# Fitting a minibinder to enterobactin synthase component D

A protein surface that mixes charged side chains with aromatic and aliphatic ones poses an awkward chemical problem. A binder has to cover the greasy parts while giving each charge a partner or leaving it in water. This site on enterobactin synthase component D from Bacteroidales is such a surface, and the binder is a 68-residue miniprotein. All structures and binding outcomes here are computed predictions, not measurements.

Target sequence: MPLFLKDKTSSCQWGVWKTDETPEELLAMLPHAERYQEAVQSFKSEHRRVEWMAVRVLLYTLLGEDKTIAYYSGGKPYLADASASLSISHTKGYVAVVLGPWGKEVGVDVEQYSERVRKVAHKYMREDEEADVFQGTDTWSLLLHWSAKETIFKCLNTSEVDFRNHMRIMPFAVDKEGAFSAEEYRTPEKRRFTIRYFIFADFVLTLSL

Starting binder: MYSSNELDAIYLYMLMTGFDGDLDEAYEALQEMLEREANGEDDEDDDDYERWKRRRYYYYLAQVLSER

Each candidate is built from the parent, meaning the best design so far, and compared with it. Substitutions always refer to the binder.

1. Does p.Phe19Ala improve predicted binding? No, it is roughly neutral, and the parent stays. This loop residue hydrogen-bonds to target Arg116 through its backbone, which alanine does too, so the ring appears dispensable.

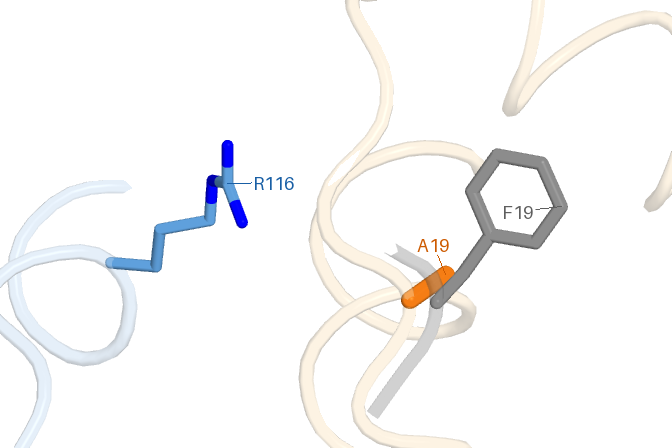
The p.Phe19Ala substitution near target Arg116, with the old side chain gray, the new one orange and target residues blue. These views use one predicted model apiece and draw its polar contacts as dashes; only those that persist from model to model count as bonds in the text.

2. Where does p.Met14Arg stand relative to the parent? Ahead in predicted binding, so it becomes the new parent. This first-helix position keeps its backbone hydrogen bond to target Arg116, but now sets one positive charge near another. The benefit may be indirect: binder Asp20 gains a salt bridge to Arg116, and binder Arg56 trades hydrogen bonds with the target backbone for a salt bridge to target Glu150.

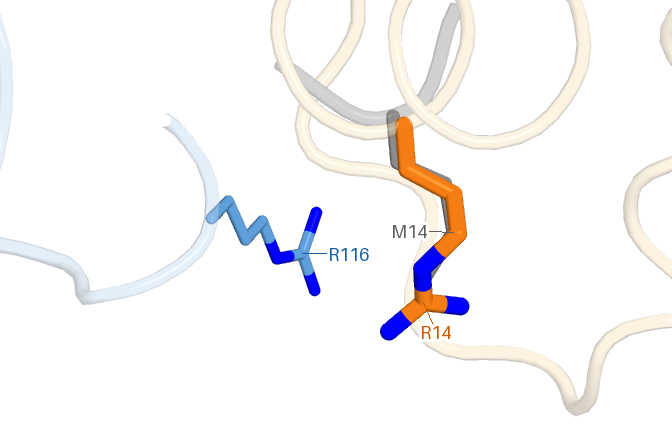
The p.Met14Arg substitution beside target Arg116.

3. Is the candidate with p.Asp46Glu, p.Asp48Pro, p.Tyr49Gln and p.Tyr60Trp predicted to be an improvement? Yes, and all four are carried forward. In the third helix, Trp60 gives up tyrosine's hydrogen bond to the target backbone but spreads across target Lys123, Tyr124 and Trp146, as well as Asp162 and Phe163. Gln49 replaces ring packing with hydrogen bonds to target Arg48 and His90. Pro48 still rests on target Tyr71, while Glu46 makes no lasting contact. The broader ring is an attractive explanation, but no substitution can take sole credit.

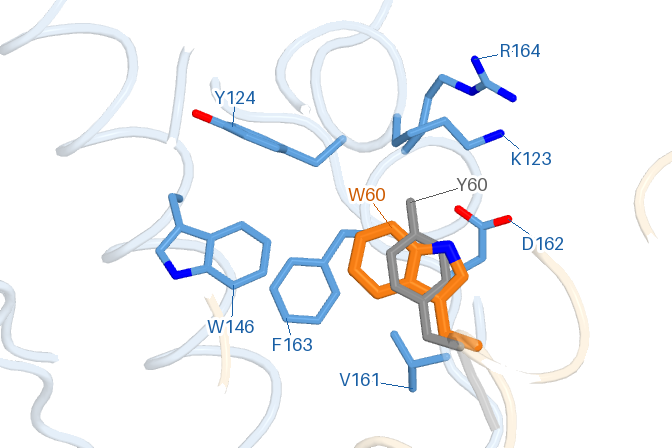
The p.Tyr60Trp substitution among target Lys123, Tyr124, Trp146, Asp162 and Phe163.

4. How does p.Tyr11Glu affect the bound state? Its predicted stability is essentially unaltered, so the parent stays. Glutamate lies against target Lys119, as tyrosine does, and adds a salt bridge. The attraction may only repay the cost of pulling charged groups from water.

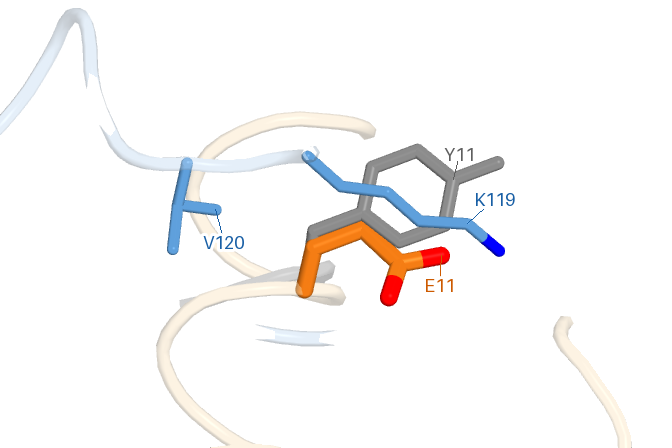
The p.Tyr11Glu substitution near target Lys119 and Val120.

5. Would dropping the candidate with p.Arg14Tyr, p.Arg51Gln, p.Tyr59Arg and p.Trp60Leu mean missing a better binder? No, predicted binding declines. Leu60 holds none of tryptophan's contacts, Gln51 leaves target Gly74, and Tyr14 loses the backbone hydrogen bond to target Arg116. Arg59 gains a salt bridge to target Glu160 but leaves Val161. The losses, taken together, seem to outweigh the new charge pair.

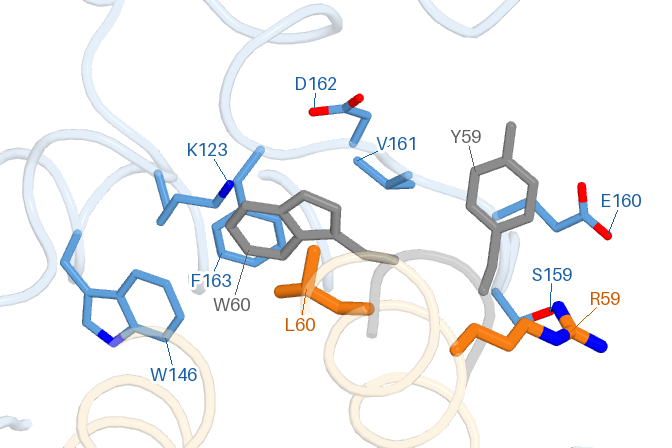
The p.Trp60Leu and p.Tyr59Arg substitutions near target Trp146, Glu160, Val161 and Phe163.

6. Do p.Asp20Ser, p.Gln49Gly, p.Arg55Ala and p.Gln63Pro together improve predicted binding? No, they make it much worse. Ser20 loses the salt bridge to target Arg116, Gly49 the hydrogen bonds to target Arg48 and His90, and Pro63 the hydrogen bond to target Asp162. Ala55 no longer reaches target Gly74. Glycine and proline may also unsettle the third helix.

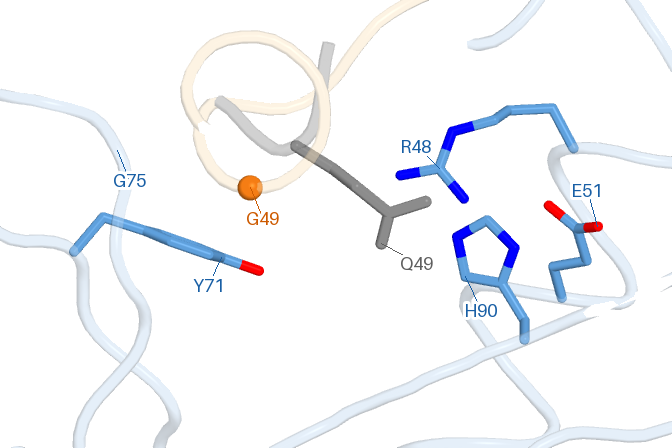
The p.Gln49Gly substitution near target Arg48, Tyr71 and His90.

7. Where does p.Tyr59Glu stand against the parent? Behind in predicted binding. Tyrosine lies across target Glu160 and Val161, whereas glutamate shifts to Ser159 and hydrogen-bonds to the Glu160 backbone. A ring probably covers this acidic loop better, and without bringing another negative charge to it.

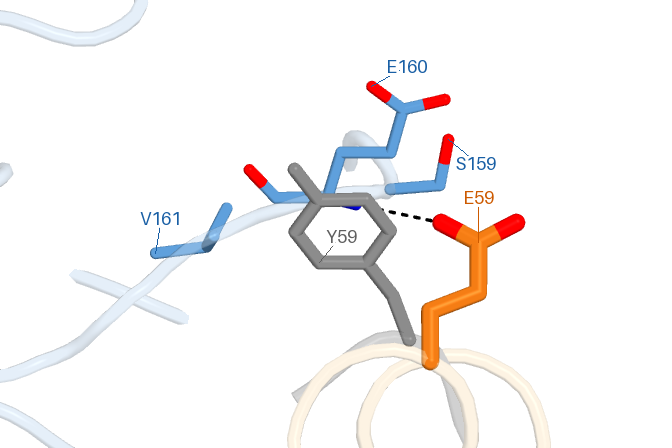
The p.Tyr59Glu substitution beside target Ser159, Glu160 and Val161.

8. Is the combination of p.Asp8Glu, p.Trp52Phe, p.Arg56Gln and p.Tyr57Phe predicted to be an improvement? No, it is a large step backward. Gln56 loses the salt bridge to target Glu150, and Phe57 lacks the hydroxyl that hydrogen-bonds to the same carboxylate. Phe52 loses touch with target Pro77 and Lys154, while Glu8 adds a salt bridge to target Lys123. Depriving Glu150 of these partners is a plausible cause, though not an isolated one.

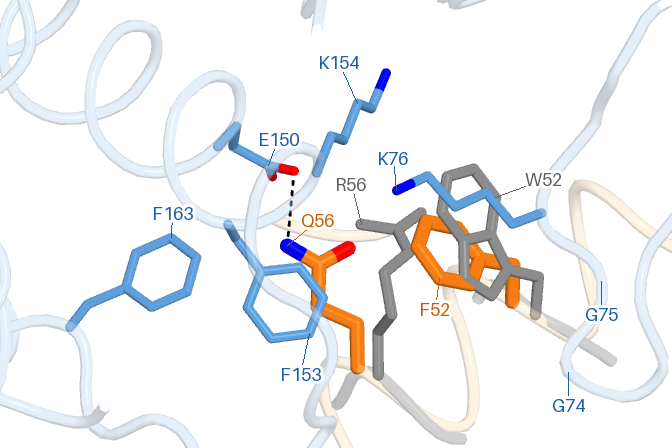
The p.Trp52Phe and p.Arg56Gln substitutions near target Gly74, Lys76, Glu150 and Phe153.

9. What does p.Val64Thr do to the bound state? The prediction leaves it about as stable, and valine stays. Threonine has a similar branched shape, keeps the contact with target Lys123 and adds a hydrogen bond, which may be worth little more than one to water.

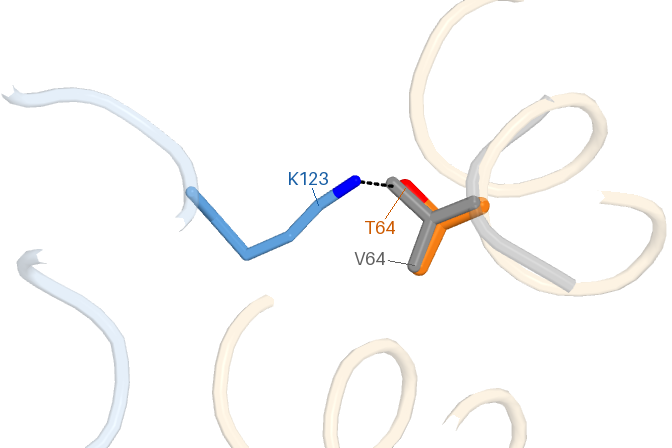
The p.Val64Thr substitution beside target Lys123.

10. Would setting aside p.Trp52Tyr mean missing a better binder? No, it is expected to bind about the same. Tyrosine loses contact with target Lys154 but still covers Gly75, Lys76 and Pro77 and keeps the backbone hydrogen bond to Gly74. That appears sufficient, although the parent retains tryptophan.

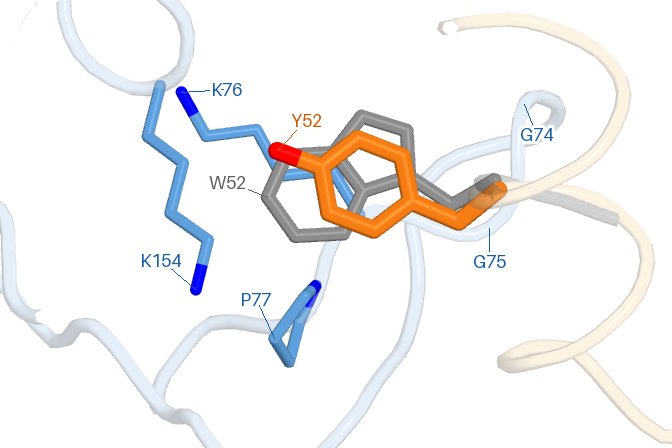
The p.Trp52Tyr substitution along target Gly74 to Pro77 and Lys154.

11. Do p.Tyr13Phe, p.Pro48Asp, p.Gln49Tyr and p.Trp60Tyr improve predicted binding? No, they make it worse. Position 13 has no stable contact either way, and the others restore starting residues. Tyr49 regains packing on target Tyr71, Ile88 and His90 but loses the hydrogen bond to target Arg48, while Tyr60 no longer reaches target Tyr124 or Trp146. This supports the parent's residues at 48, 49 and 60 as a group.

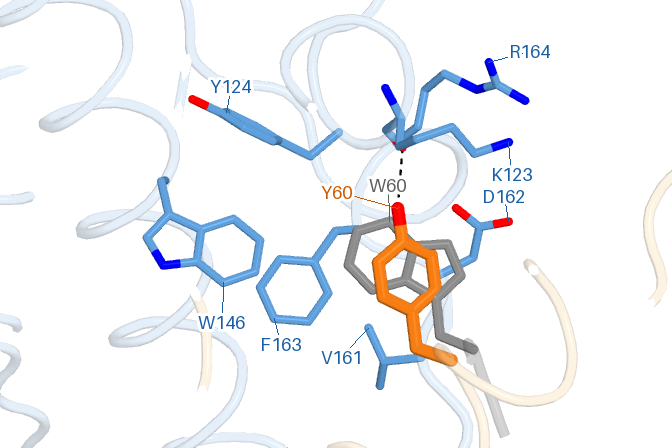
The p.Trp60Tyr substitution among target Lys123, Tyr124, Trp146 and Phe163.

12. Where does the candidate with p.Asp47Leu, p.Pro48Asp, p.Trp60Leu and p.Glu67Tyr stand? Far behind the parent in predicted binding. Leu47 gains packing but forfeits the salt bridge to target Arg48, and Tyr67 gives up the one to target Lys123. Leu60 touches only target Phe163, while Asp48 stays on target Tyr71. Lost charge pairing and reduced coverage probably both contribute.

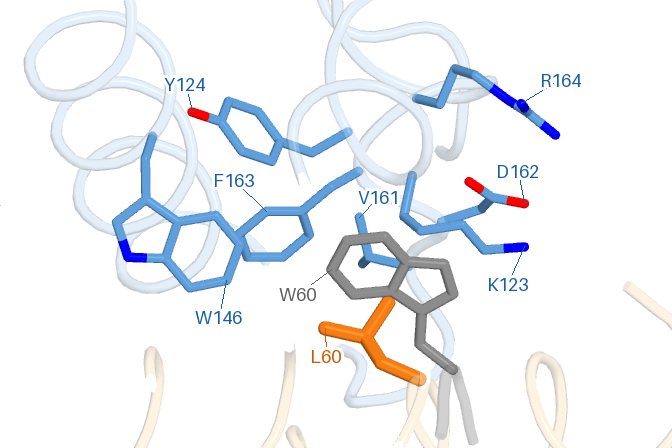
The p.Trp60Leu substitution among target Tyr124, Trp146 and Phe163.

13. Is p.Glu50Asp predicted to improve on the parent? No, the two are roughly equal, and glutamate stays. Neither acid holds a persistent contact with the target, so shortening the side chain presumably changes little.

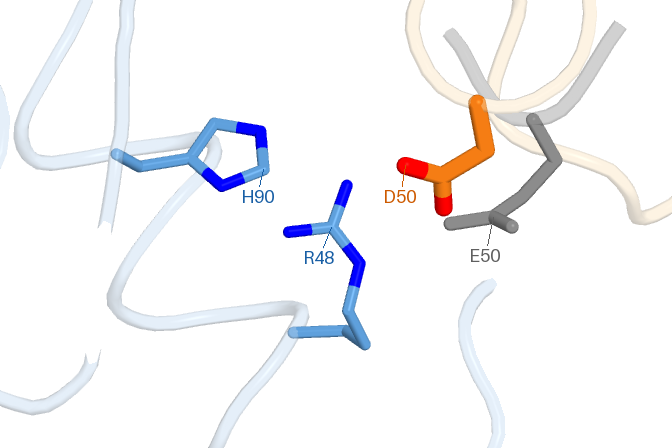
The p.Glu50Asp substitution near target Arg48 and His90.

14. How do p.Pro48Gly, p.Tyr57Arg, p.Tyr59Trp and p.Trp60Phe affect the bound state? Its predicted stability hardly changes, so none is kept. Gly48 only grazes target Tyr71, and Phe60 covers just target Asp162 and Phe163. However, Arg57 forms a salt bridge to target Glu150, and Trp59 extends its packing to Asp162. Gains may offset losses, and tryptophan at 60 is evidently not essential in this setting.

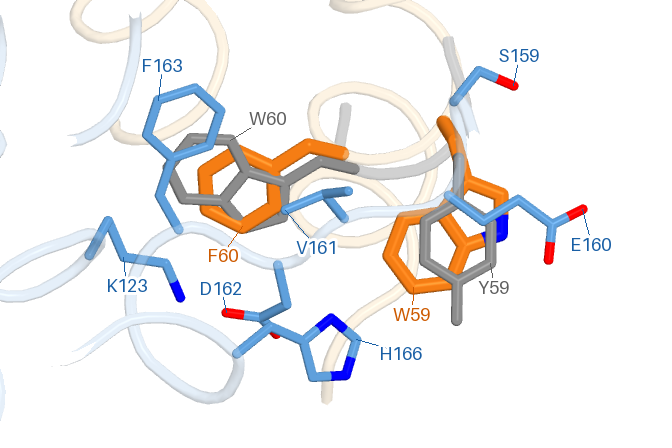
The p.Trp60Phe and p.Tyr59Trp substitutions near target Glu160, Val161, Asp162 and Phe163.

15. Would passing over p.Met16Ala mean missing a better binder? No, predicted binding is about the same, and methionine stays. Alanine still touches target Trp146, suggesting that the longer side chain adds little.

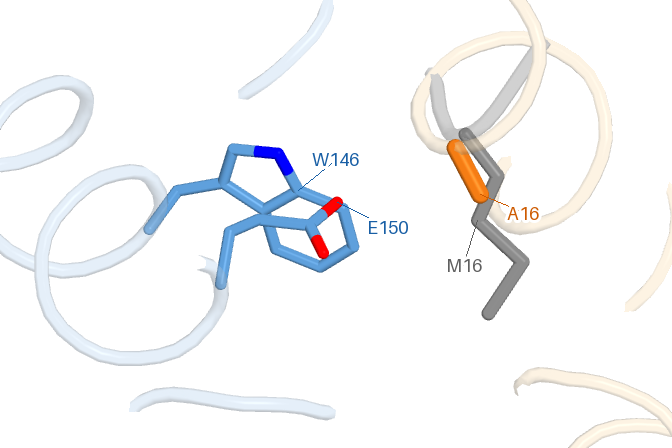
The p.Met16Ala substitution near target Trp146 and Glu150.

16. Does p.Gly18Asp improve predicted binding? No, it makes it much worse. Glycine only brushes target Arg116, and aspartate forms a salt bridge with it. Yet binder Arg14 loses its backbone hydrogen bond to Arg116, binder Leu12 leaves target Trp146, and binder Asp8 stops packing against target His122. This loop may need glycine's small size or backbone freedom to seat the first helix.

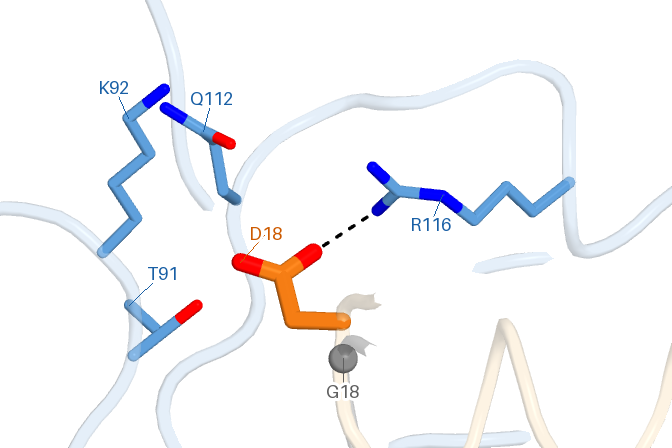
The p.Gly18Asp substitution near target Lys92, Gln112 and Arg116.

17. Where do p.Asp47Gln, p.Arg51Met, p.Arg55Pro and p.Arg56Glu leave the design? Far behind the parent in predicted binding. No reliable bound arrangement emerges, so the new contacts cannot be read. In the parent, Asp47 pairs with target Arg48, Arg51 and Arg55 lean on target Gly74, and Arg56 pairs with target Glu150. Charge reversal at 56 and a proline within the helix are both plausible culprits.

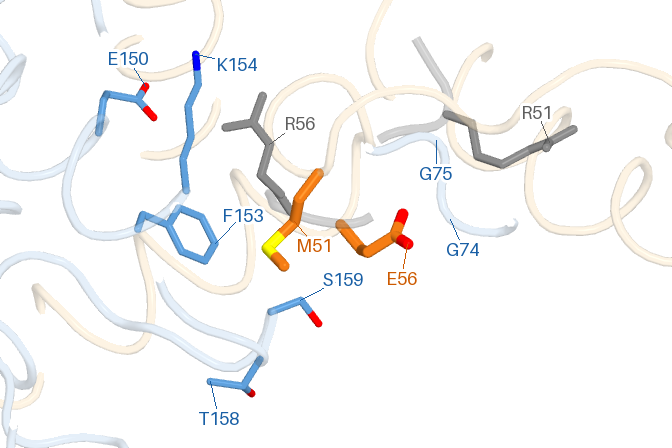
The p.Arg51Met and p.Arg56Glu substitutions, overlaid on the parent's pose, near target Gly74, Glu150 and Phe153.

18. Is the candidate with p.Tyr11Phe, p.Leu12Val, p.Tyr57Leu and p.Tyr59Arg predicted to be an improvement? No, it is a step backward. Phe11 stays on target Lys119, but the shorter Val12 misses target Trp146. Leu57 loses hold of target Glu150 and Phe153, and Arg59 moves from target Glu160 and Val161 to Ser159. Thinner contact along both helices probably explains the decline.

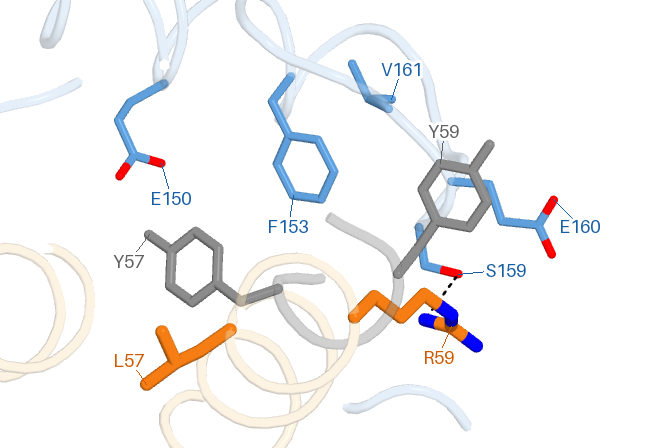
The p.Tyr59Arg and p.Tyr57Leu substitutions near target Glu150, Phe153, Ser159 and Glu160.

The best design overall is candidate 3, carrying p.Met14Arg, p.Asp46Glu, p.Asp48Pro, p.Tyr49Gln and p.Tyr60Trp. It is predicted to bind far better than the starting design, with a confidently modelled interface.

Final binder: MYSSNELDAIYLYRLMTGFDGDLDEAYEALQEMLEREANGEDDEDEDPQERWKRRRYYYWLAQVLSER

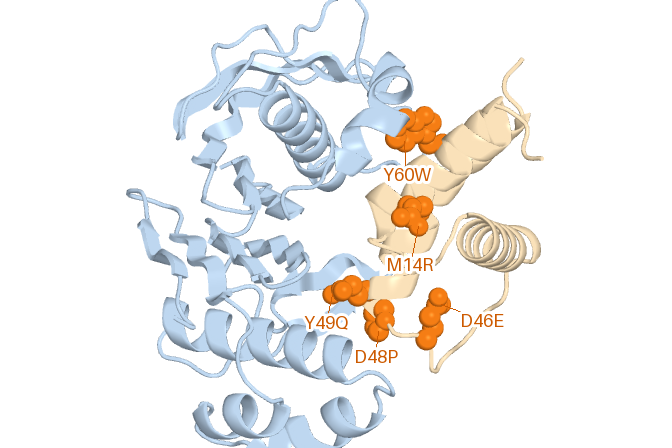
The final complex, with the target pale blue, the binder pale orange and side chains that differ from the start shown as orange spheres.

What does this target want? Along the binder's third helix, the predictions favor aromatic rings: tryptophan or tyrosine at 52 over target Gly75 to Pro77, tyrosine or perhaps tryptophan at 59 over target Glu160 and Val161, and tryptophan at 60 reaching target Trp146, with phenylalanine tolerated in one combination. They also favor polar partners for the target's charges: Arg56 and a hydrogen-bond donor at 57 for Glu150, Asp47 and Gln49 for Arg48, Asp20 for Arg116, and Glu67 for Lys123. Much of this rests on grouped substitutions, so individual contributions remain uncertain.

Single substitutions give firmer support to arginine over methionine at binder position 14, glycine over aspartate at 18, and tyrosine over glutamate at 59. Positions 11, 16, 19, 50 and 64 tolerate the changes tried. The predictions also weigh against combinations with leucine at 60, arginine at 59, or proline at 55 or 63. An added salt bridge is no guarantee of better predicted binding, particularly when the surrounding contacts give way.